# Fitting a minibinder to a Chloroflexota peptidase MA-like domain

A lone tryptophan sits in a loop at one edge of this binding site, beside a largely nonpolar stretch of helix and strand. It belongs to the target, a peptidase MA-like domain-containing protein from Chloroflexota, and the binder is a 66-residue helical miniprotein. All structures and binding effects here come from computation, with nothing measured.

Target sequence: MTAKITSATLLDAHKRIAQLSISAELAAIVDKRGTTIEFSNLISGGFTLNVINRIFVDPHLQDSASFDWLVCILAHEFCHVKQGYWVDSVEQELICYQLQARVCAEIGLDGGRQIYDRFLPLDPKKPSDLETALKYIIELAGGSVPTQTIYKSLPKFQPTGAADNFGAALKQLSAAGLAGIQSLQLLRSK

Starting binder: SDDDDAGLSDDEKLEKRLKFFVKPVLDEKIAILEIGAQYADDNGDDDLKESLEAQTDAVTALRNSV

Here is the predicted structure of the unmutated complex.
């Protein structure tokens, strides 16, 4: 089974992730899942939805000069596919950013290291470190209202029960959907 | 395709990007609701099944209006 990728650039990024010892397992998991990976007009660098089994990537990363950025951003999203959760959390994002920092180091992307290395010493099981991680994540979100709203509302830890995960996922997706719809309504009312 | 972006204002480009964010978010919510409805059906919980199907229909209508 292979990932469903029609873009040559995304196919090349997937191959690059598969070549790195630190991320080869992630590429194999994405292939086993048959995840669809596509460029889309998103408001963020990357976005993973595990139930519909899709990764969406910012089309601005198609530029060949951005290939190393694409590789490390896509590896972050592959980390979410390995996690497989329906609900995002600060804990899970910290783990993915730590993986992303290691990928940046392996491929020699100094700009990525400058951004992501500060996640490496944080402990995903320590609440105060998750507070620090969340602060860093919000700083990265930039000017996107739906993105900042989503990150500000993340639970610190991953819910552990199946019923809790179902309800938490619906709540999280409703909040993200509402934030996007409210931004659309404001834009359309101008 | 990027052909539709020709001549679009910054606000029109942002509207398009917001729609492309919201639609898949609602698709994920629909998929989760459908899994829940199937689980309720498998367990003979007709009231829960009907509730989740009604929510699915409402979210689908919202998704199609975006």
């Amino acid at each position: 089974m292979t990932a469903k990728i029609t873009s040559a650039t995304l196919l090349d990024a997937h191959k690059r992730i598969a070549q790195l010892s630190i991320s080869a397992e992630l590429a194999a998991i994405v292939d086993k899942r048959g995840t669809t990976i596509e460029f889309s007009n998103l408001i963020s660098g990357g976005f993973t939805l595990n139930v519909i089994n899709r990764i969406f990537v910012d089309p601005h990363l198609q530029d060949s000069a951005s290939f190393d950025w694409l590789v490390c951003i896509l590896a972050h999203e592959f980390c979410h596919v390995k996690q497989g959760y329906w609900v995002d959390s600060v804990e899970q994002e910290l783990i993915c950013y730590q993986l992303q920092a290691r990928v940046c180091a392996e491929i020699g992307l100094d700009g990525g290291r400058q951004i992501y290395d500060r996640f490496l010493p944080l402990d995903p099981k320590k609440p105060s470190d998750l507070e620090t991680a969340l602060k860093y994540i919000i700083e990265l979100a930039g000017g996107s209202v739906p993105t900042q709203t989503i990150y500000k509302s993340l639970p610190k830890f991953q819910p552990t029960g199946a019923a809790d995960n179902f309800g938490a996922a619906l709540k999280q997706l409703s909040a993200a959907g509402l934030a996007g719809i409210q931004s659309l309504q404001l834009l359309r009312s101008k | 395709s990027d052909d539709d972006d020709a001549g679009l204002s910054d606000d029109e480009k942002l509207e398009k990007r917001l729609k492309f964010f919201v639609k898949p978010v609602l698709d994920e919510k629909i998929a989760i609701l459908e899994i829940g409805a199937q689980y309720a059906d498998d367990n003979g919980d007709d009231d829960l099944k009907e509730s989740l199907e009604a929510q699915t229909d409402a979210v689908t209508a919202l998704r199609n209006s975006v």

Every mutation is in the binder, and in its first helix unless noted. Each variant is built from and compared with the reference, the best design so far, which is initially the starting binder.

## Around target W86 and F47

Q: What happens when V25T and I32V are combined?

A: The variant is a far poorer predicted binder, with no reliable placement on the target. In the reference, V25 rests on target F47, L173 and A176, and I32 on target V51, W86, F166 and L170. Threonine adds a hydroxyl and valine removes a carbon, but such modest changes do not readily explain so large a loss.

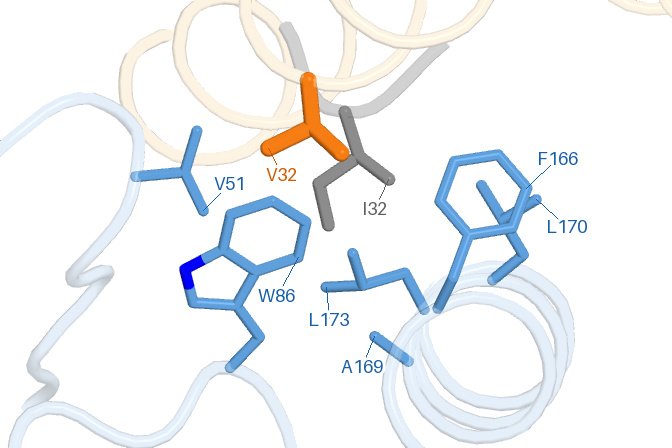
I32V overlaid on the reference pose near target V51, W86 and F166, with the old side chain gray, the new one orange and target residues blue. Dashes in these pictures mark polar contacts in a single prediction; the description keeps to bonds found in a majority of the models.

Q: What about pairing I32V with E15D?

A: This is predicted to weaken binding sharply, and the complex becomes uncertain. E15 lies against target L187 and forms a salt bridge with target R188. Aspartate keeps that charge on a shorter arm. Both mutations are conservative, and the old contacts leave the result unexplained.

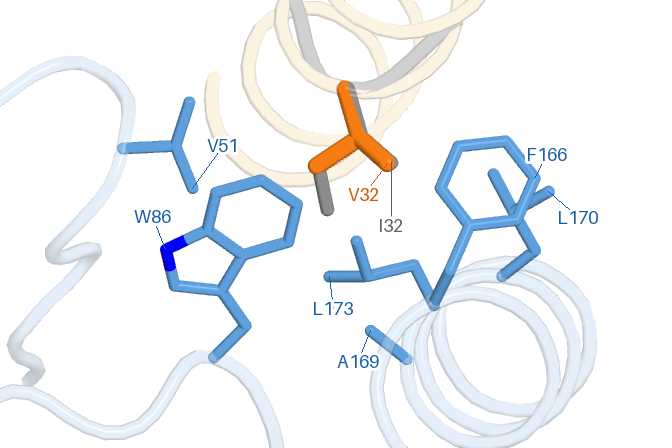
I32V overlaid on the reference pose, with target W86, F166 and L170.

Q: How do F20K, F21L and I35Y fare together?

A: They give a much poorer predicted binder with no dependable pose. F20 touches target N41, I35 leans on target W86, and F21 nestles among target I43, F47, P146, I150 and A176. Leucine may underfill that nonpolar pocket, though the new lysine or tyrosine could also be responsible.

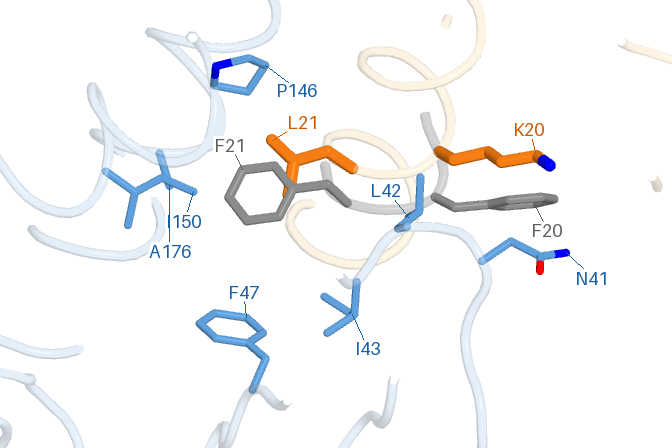
F21L and F20K beside target N41, I43, F47 and I150.

## Along the target helix from G180 to L187

Q: What is the effect of D5L with V22Q?

A: Predicted binding falls steeply, and no clear pose emerges. D5, in a binder loop, only grazes target N41, whereas V22 sits against target G180 and I181. Glutamine is the likelier problem, since its polar amide would face a surface offering few hydrogen-bond partners.

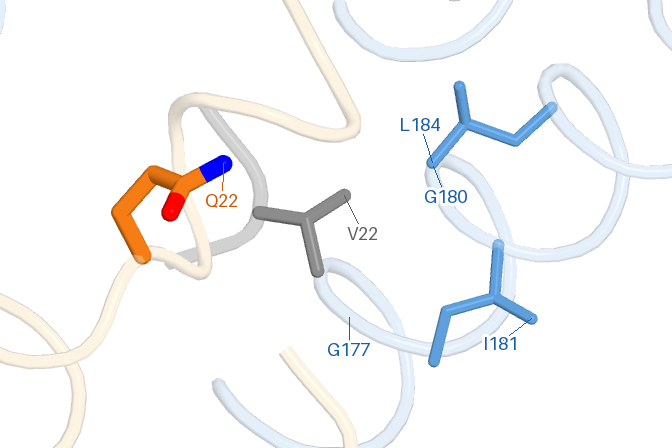
V22Q overlaid on the reference pose near target G180 and I181.

Q: How does a variant with L18W and L33A compare?

A: It is a far poorer predicted binder whose position is unresolved. L18 lies on target S183 and L184, and L33 covers target L170. Tryptophan may crowd the first spot while alanine leaves the second bare; either could account for the loss.

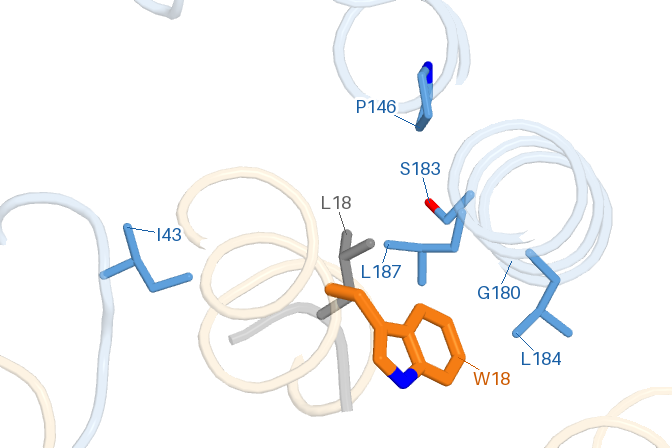
L18W beside target S183, L184 and L187.

Q: What follows from L14F and L18K?

A: The pair is predicted to weaken binding greatly, leaving no trustworthy complex. L14 meets target L187, where a rigid ring might fit badly. Lysine at 18 would bring a charge against target L184. Both replacements tried at 18 suggest a preference for leucine, but neither is tested alone.

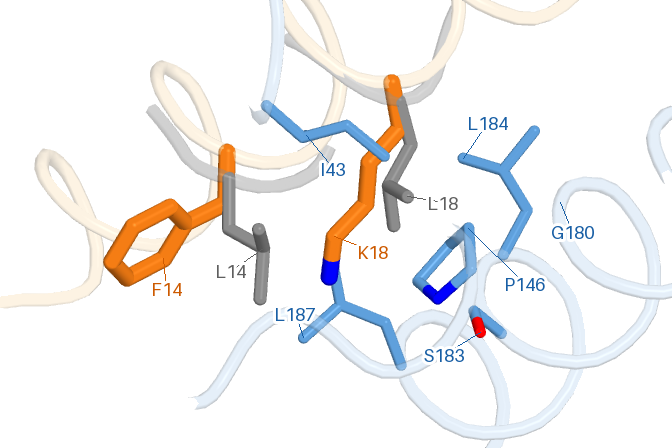
L18K and L14F overlaid on the reference pose near target S183, L184 and L187.

Q: What do F20L, F21I and I32S do?

A: They make a much poorer predicted binder that cannot be placed with confidence. Binder positions 20 and 21 lose their rings, and serine puts a small polar group where I32 meets target W86 and F166. Reduced nonpolar packing in both regions is a plausible cause.

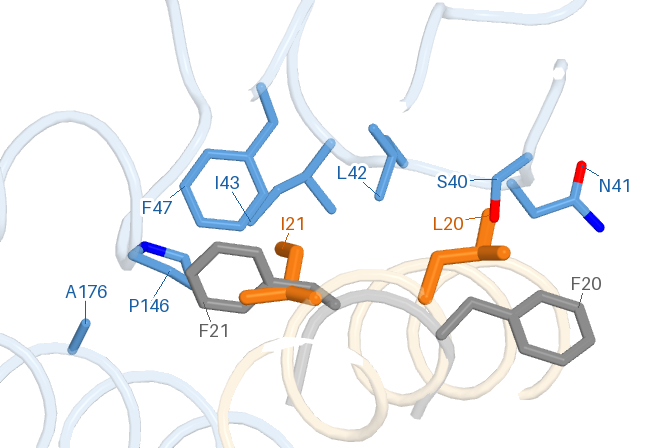
F21I and F20L overlaid on the reference pose near target N41, I43 and F47.

Q: How does V22I behave alongside I32V?

A: The combination is predicted to strengthen binding and becomes the reference. I22 retains target G180 and I181 and also reaches L184, while V32 keeps the same partners as I32. Elsewhere, binder E15 stops packing on target R188, binder K19 leaves target L184, and binder V66 loses its backbone hydrogen bond to R188. Better nonpolar coverage at 22 may outweigh those losses. Evidently valine at 32 can be accommodated, despite the earlier results.

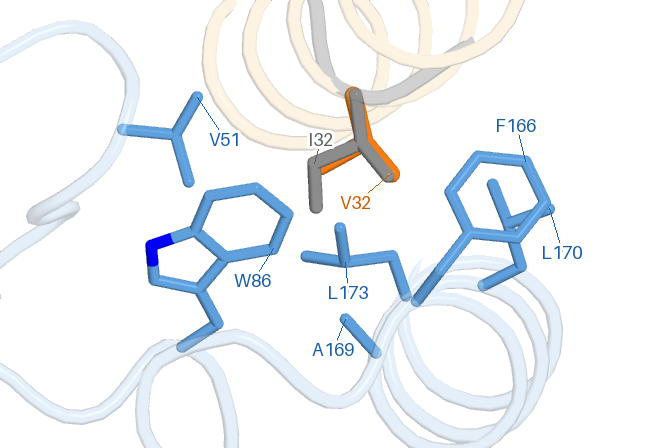
I32V among target V51, W86, F166 and L170.

## Target L173 and the charged end of the site

Q: What comes of E28Y with K29I?

A: Predicted binding is far weaker, with no convincing pose. E28 lies against target L49, V51 and L173 and hydrogen-bonds to the backbone of target V51 and I52. K29 touches target L173 and hydrogen-bonds to S174. A carboxylate suits exposed backbone amides, and bulky tyrosine probably cannot reproduce that arrangement, although K29I may contribute.

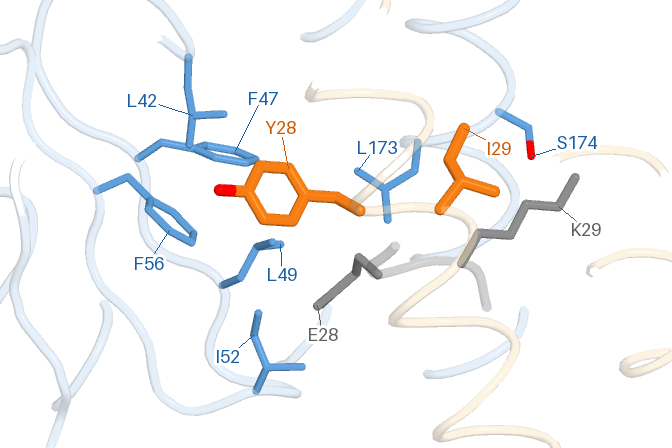
E28Y and K29I near target L49, I52, L173 and S174.

Q: How do D11N and V25A affect the design?

A: The result is a much poorer predicted binder of uncertain orientation. D11 touches target L187 and pairs with target K190, a salt bridge that neutral asparagine cannot form. Alanine at 25 would also cover less of target F47, L173 and A176. The two effects cannot be separated.

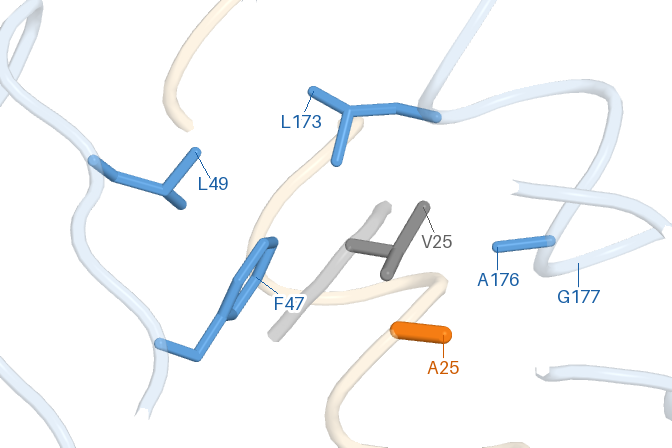
V25A beside target F47, L173 and A176.

Q: What happens with E15D, K19R and K29L?

A: This variant is a better predicted binder, and all three mutations enter the reference. Like E15, D15 touches target L184 and forms a salt bridge with R188. R19, like the lysine before it, remains near that positive arginine. L29 gives up the hydrogen bond to target S174 but keeps L173 and adds L170. Matching leucine to those nonpolar neighbors is the most visible change, though its contribution is not isolated.

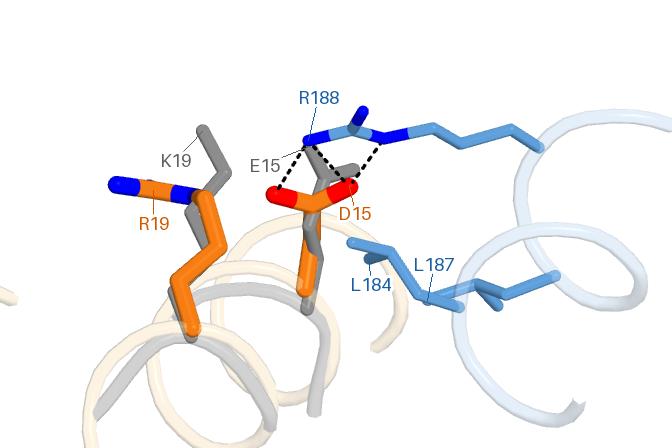
E15D and K19R near target L184, L187 and R188.

Q: What is the outcome of L14T, I22G and L29W?

A: They are predicted to weaken binding severely, and the binder finds no clear placement. Threonine offers less nonpolar surface to target L187. Glycine removes the side chain facing target G180, I181 and L184 and may loosen the binder helix. Tryptophan could be too bulky beside target L170 and L173. Any of these might be enough.

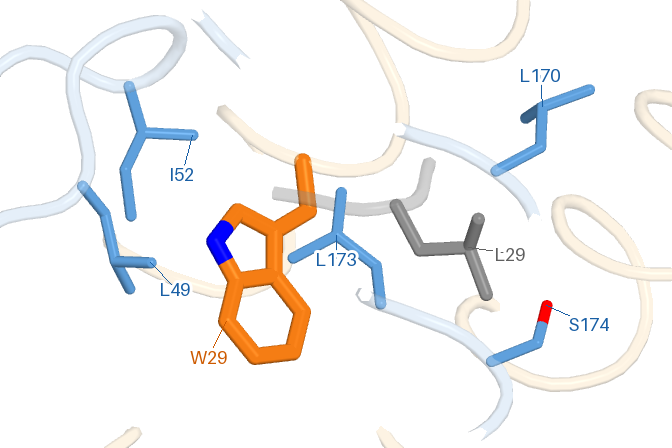
L29W overlaid on the reference pose near target L170, L173 and S174.

## Target F56 and the edges of the interface

Q: How does P24L with V32I compare with the reference?

A: Predicted binding is essentially unchanged, so neither mutation is kept. L24 adds target F47 to the proline's contact with F56, and binder F20 gains target S40 and F56. I32 has the same partners as V32. Extra contacts thus need not bring a predicted gain.

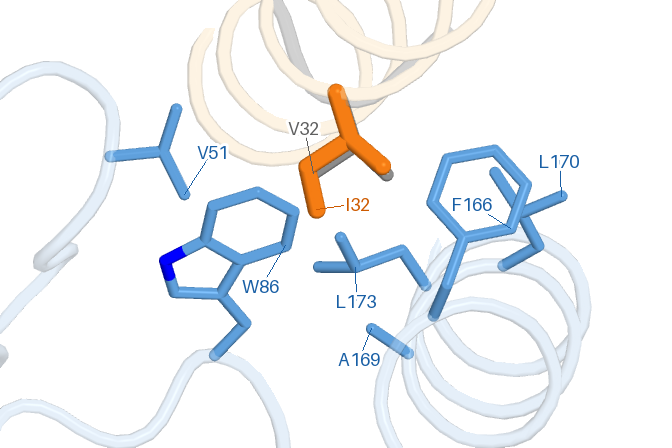
V32I among target V51, W86, F166 and L170.

Q: What do D11M and I35L do together?

A: They yield a far poorer predicted binder without a credible pose. Methionine cannot form the salt bridge to target K190, and leucine changes the shape presented to target W86. Both variants that neutralize D11 fare badly, which suggests the charge matters, although each carries another mutation.

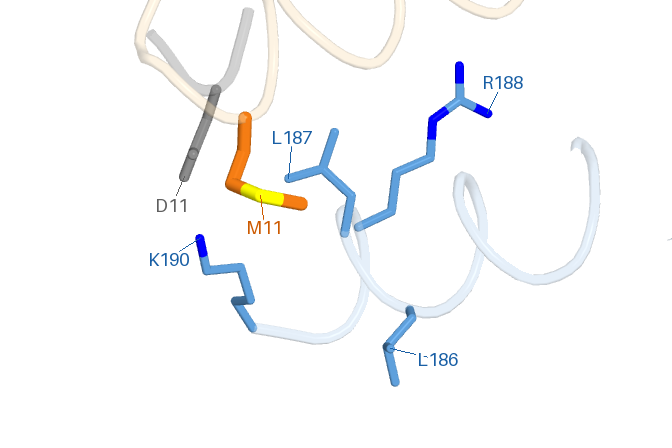
D11M overlaid on the reference pose near target L187 and K190.

Q: What is the effect of P24T and V25T?

A: The pair is predicted to strengthen binding and is carried into the reference. T24 still touches target F56, while T25 keeps target L173 and A176 but loses F47. Binder R17 gains a hydrogen bond to the backbone of target L42, and binder F20 reaches target S40 and F56.

Removing a proline may let the helix settle differently, but the P24L variant gains the same F20 contacts with no predicted benefit, so that is at most a partial explanation. V25T also appears in a much poorer variant of the starting binder, so its surroundings seem to matter.

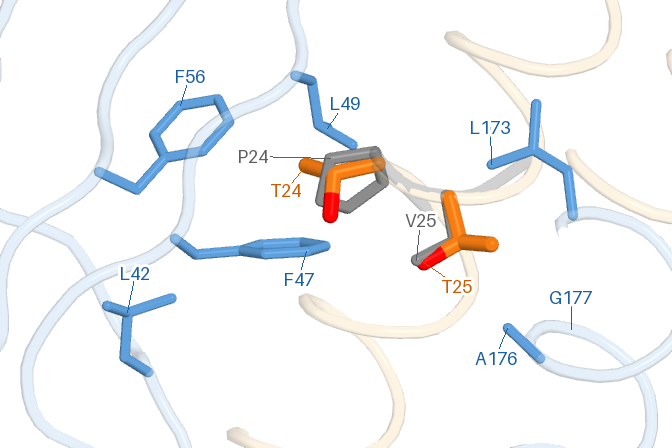
V25T and P24T near target F47, F56, L173 and A176.

Q: What follows from R17I and I22Q?

A: Predicted binding drops sharply, and the pose is in doubt. R17 runs along target N41, L42 and I43, and isoleucine's side chain cannot supply its hydrogen bond to the L42 backbone. Glutamine at 22 again puts a polar group near target G180 and I181. Both are plausible liabilities.

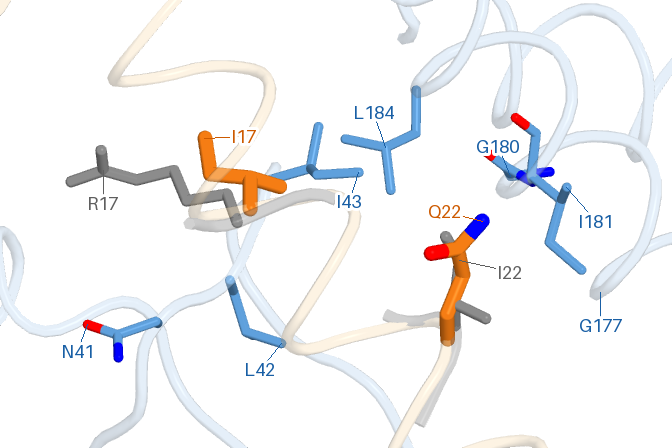
R17I and I22Q overlaid on the reference pose near target L42, G180 and I181.

Q: How do F20S, V32I and G36Q fare?

A: This is a much poorer predicted binder, with no well-defined complex. Serine removes the ring lying across target S40, N41, L42 and F56, and glutamine adds bulk where G36 just brushes target F166. Since earlier designs accommodate isoleucine at 32, the other mutations are the stronger suspects.

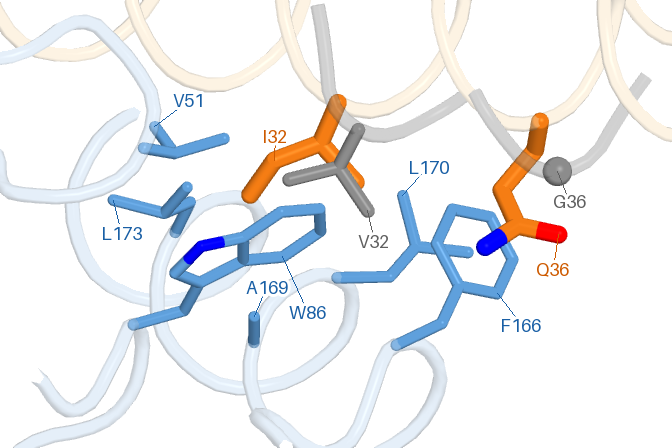
V32I and G36Q near target W86, F166 and L170.

Q: What happens with L14I and K16R?

A: The variant is about equal as a predicted binder, and the reference stays. I14 touches target L187 as leucine does, and R16, like K16, only skims target N41. Binder F21 loses target I43 with no clear net cost. Preserving each side chain's character probably explains the tolerance.

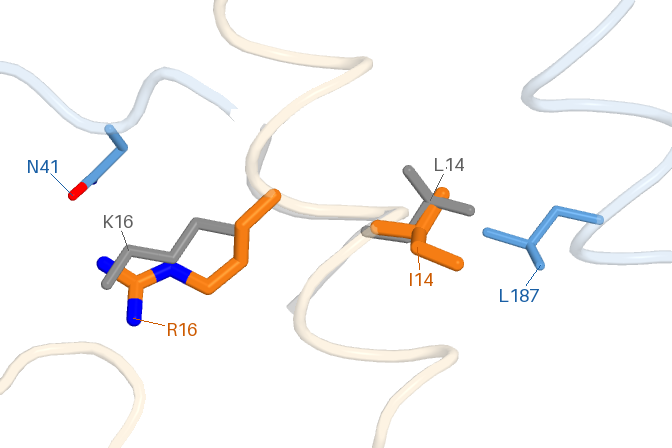
L14I and K16R beside target L187 and N41.

## The interface as a whole

The best design carries E15D, K19R, V22I, P24T, V25T, K29L and I32V. It is a far better predicted binder than the start, and its interface is modelled with confidence.

Final binder: SDDDDAGLSDDEKLDKRLRFFIKTTLDELIAVLEIGAQYADDNGDDDLKESLEAQTDAVTALRNSV

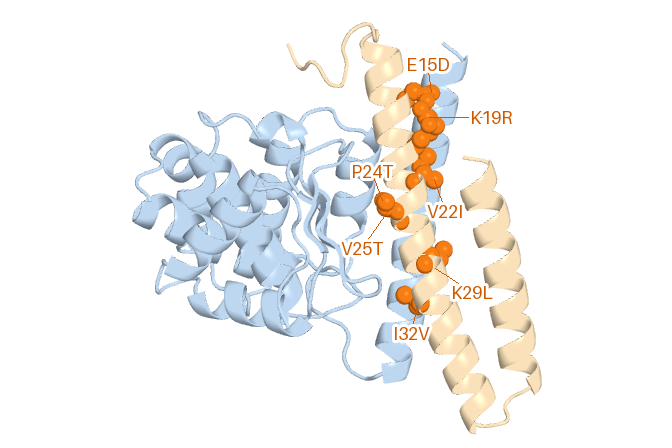
The final complex, with the target pale blue, the binder pale orange and side chains that differ from the start as orange spheres.

The binder's first helix carries most of the interface, with L52 and L62 from its second helix touching target F166 and I181. Because mutations are always tested in groups, preferences at single positions remain inferences.

The predictions favor a mostly nonpolar face. Phenylalanine at binder position 21 fills the pocket by target F47, I150 and A176, and another at 20 spans target S40, N41, L42 and F56. Medium aliphatic side chains suit the target's helices: leucine or isoleucine at 14, leucine at 18, 29 and 33, and isoleucine at 22. Near target W86, valine or isoleucine fits at 32 and isoleucine at 35. Threonines at 24 and 25 are favored as a pair.

Around this face, the predictions favor polar side chains with specific partners: acids at 11 and 15 for target K190 and R188, arginine at 17 for the target L42 backbone, and glutamate at 28 for the target backbone from N50 to I52. They argue against removing those groups, replacing either phenylalanine, putting glutamine or glycine at 22, or forcing tryptophan into 18 or 29.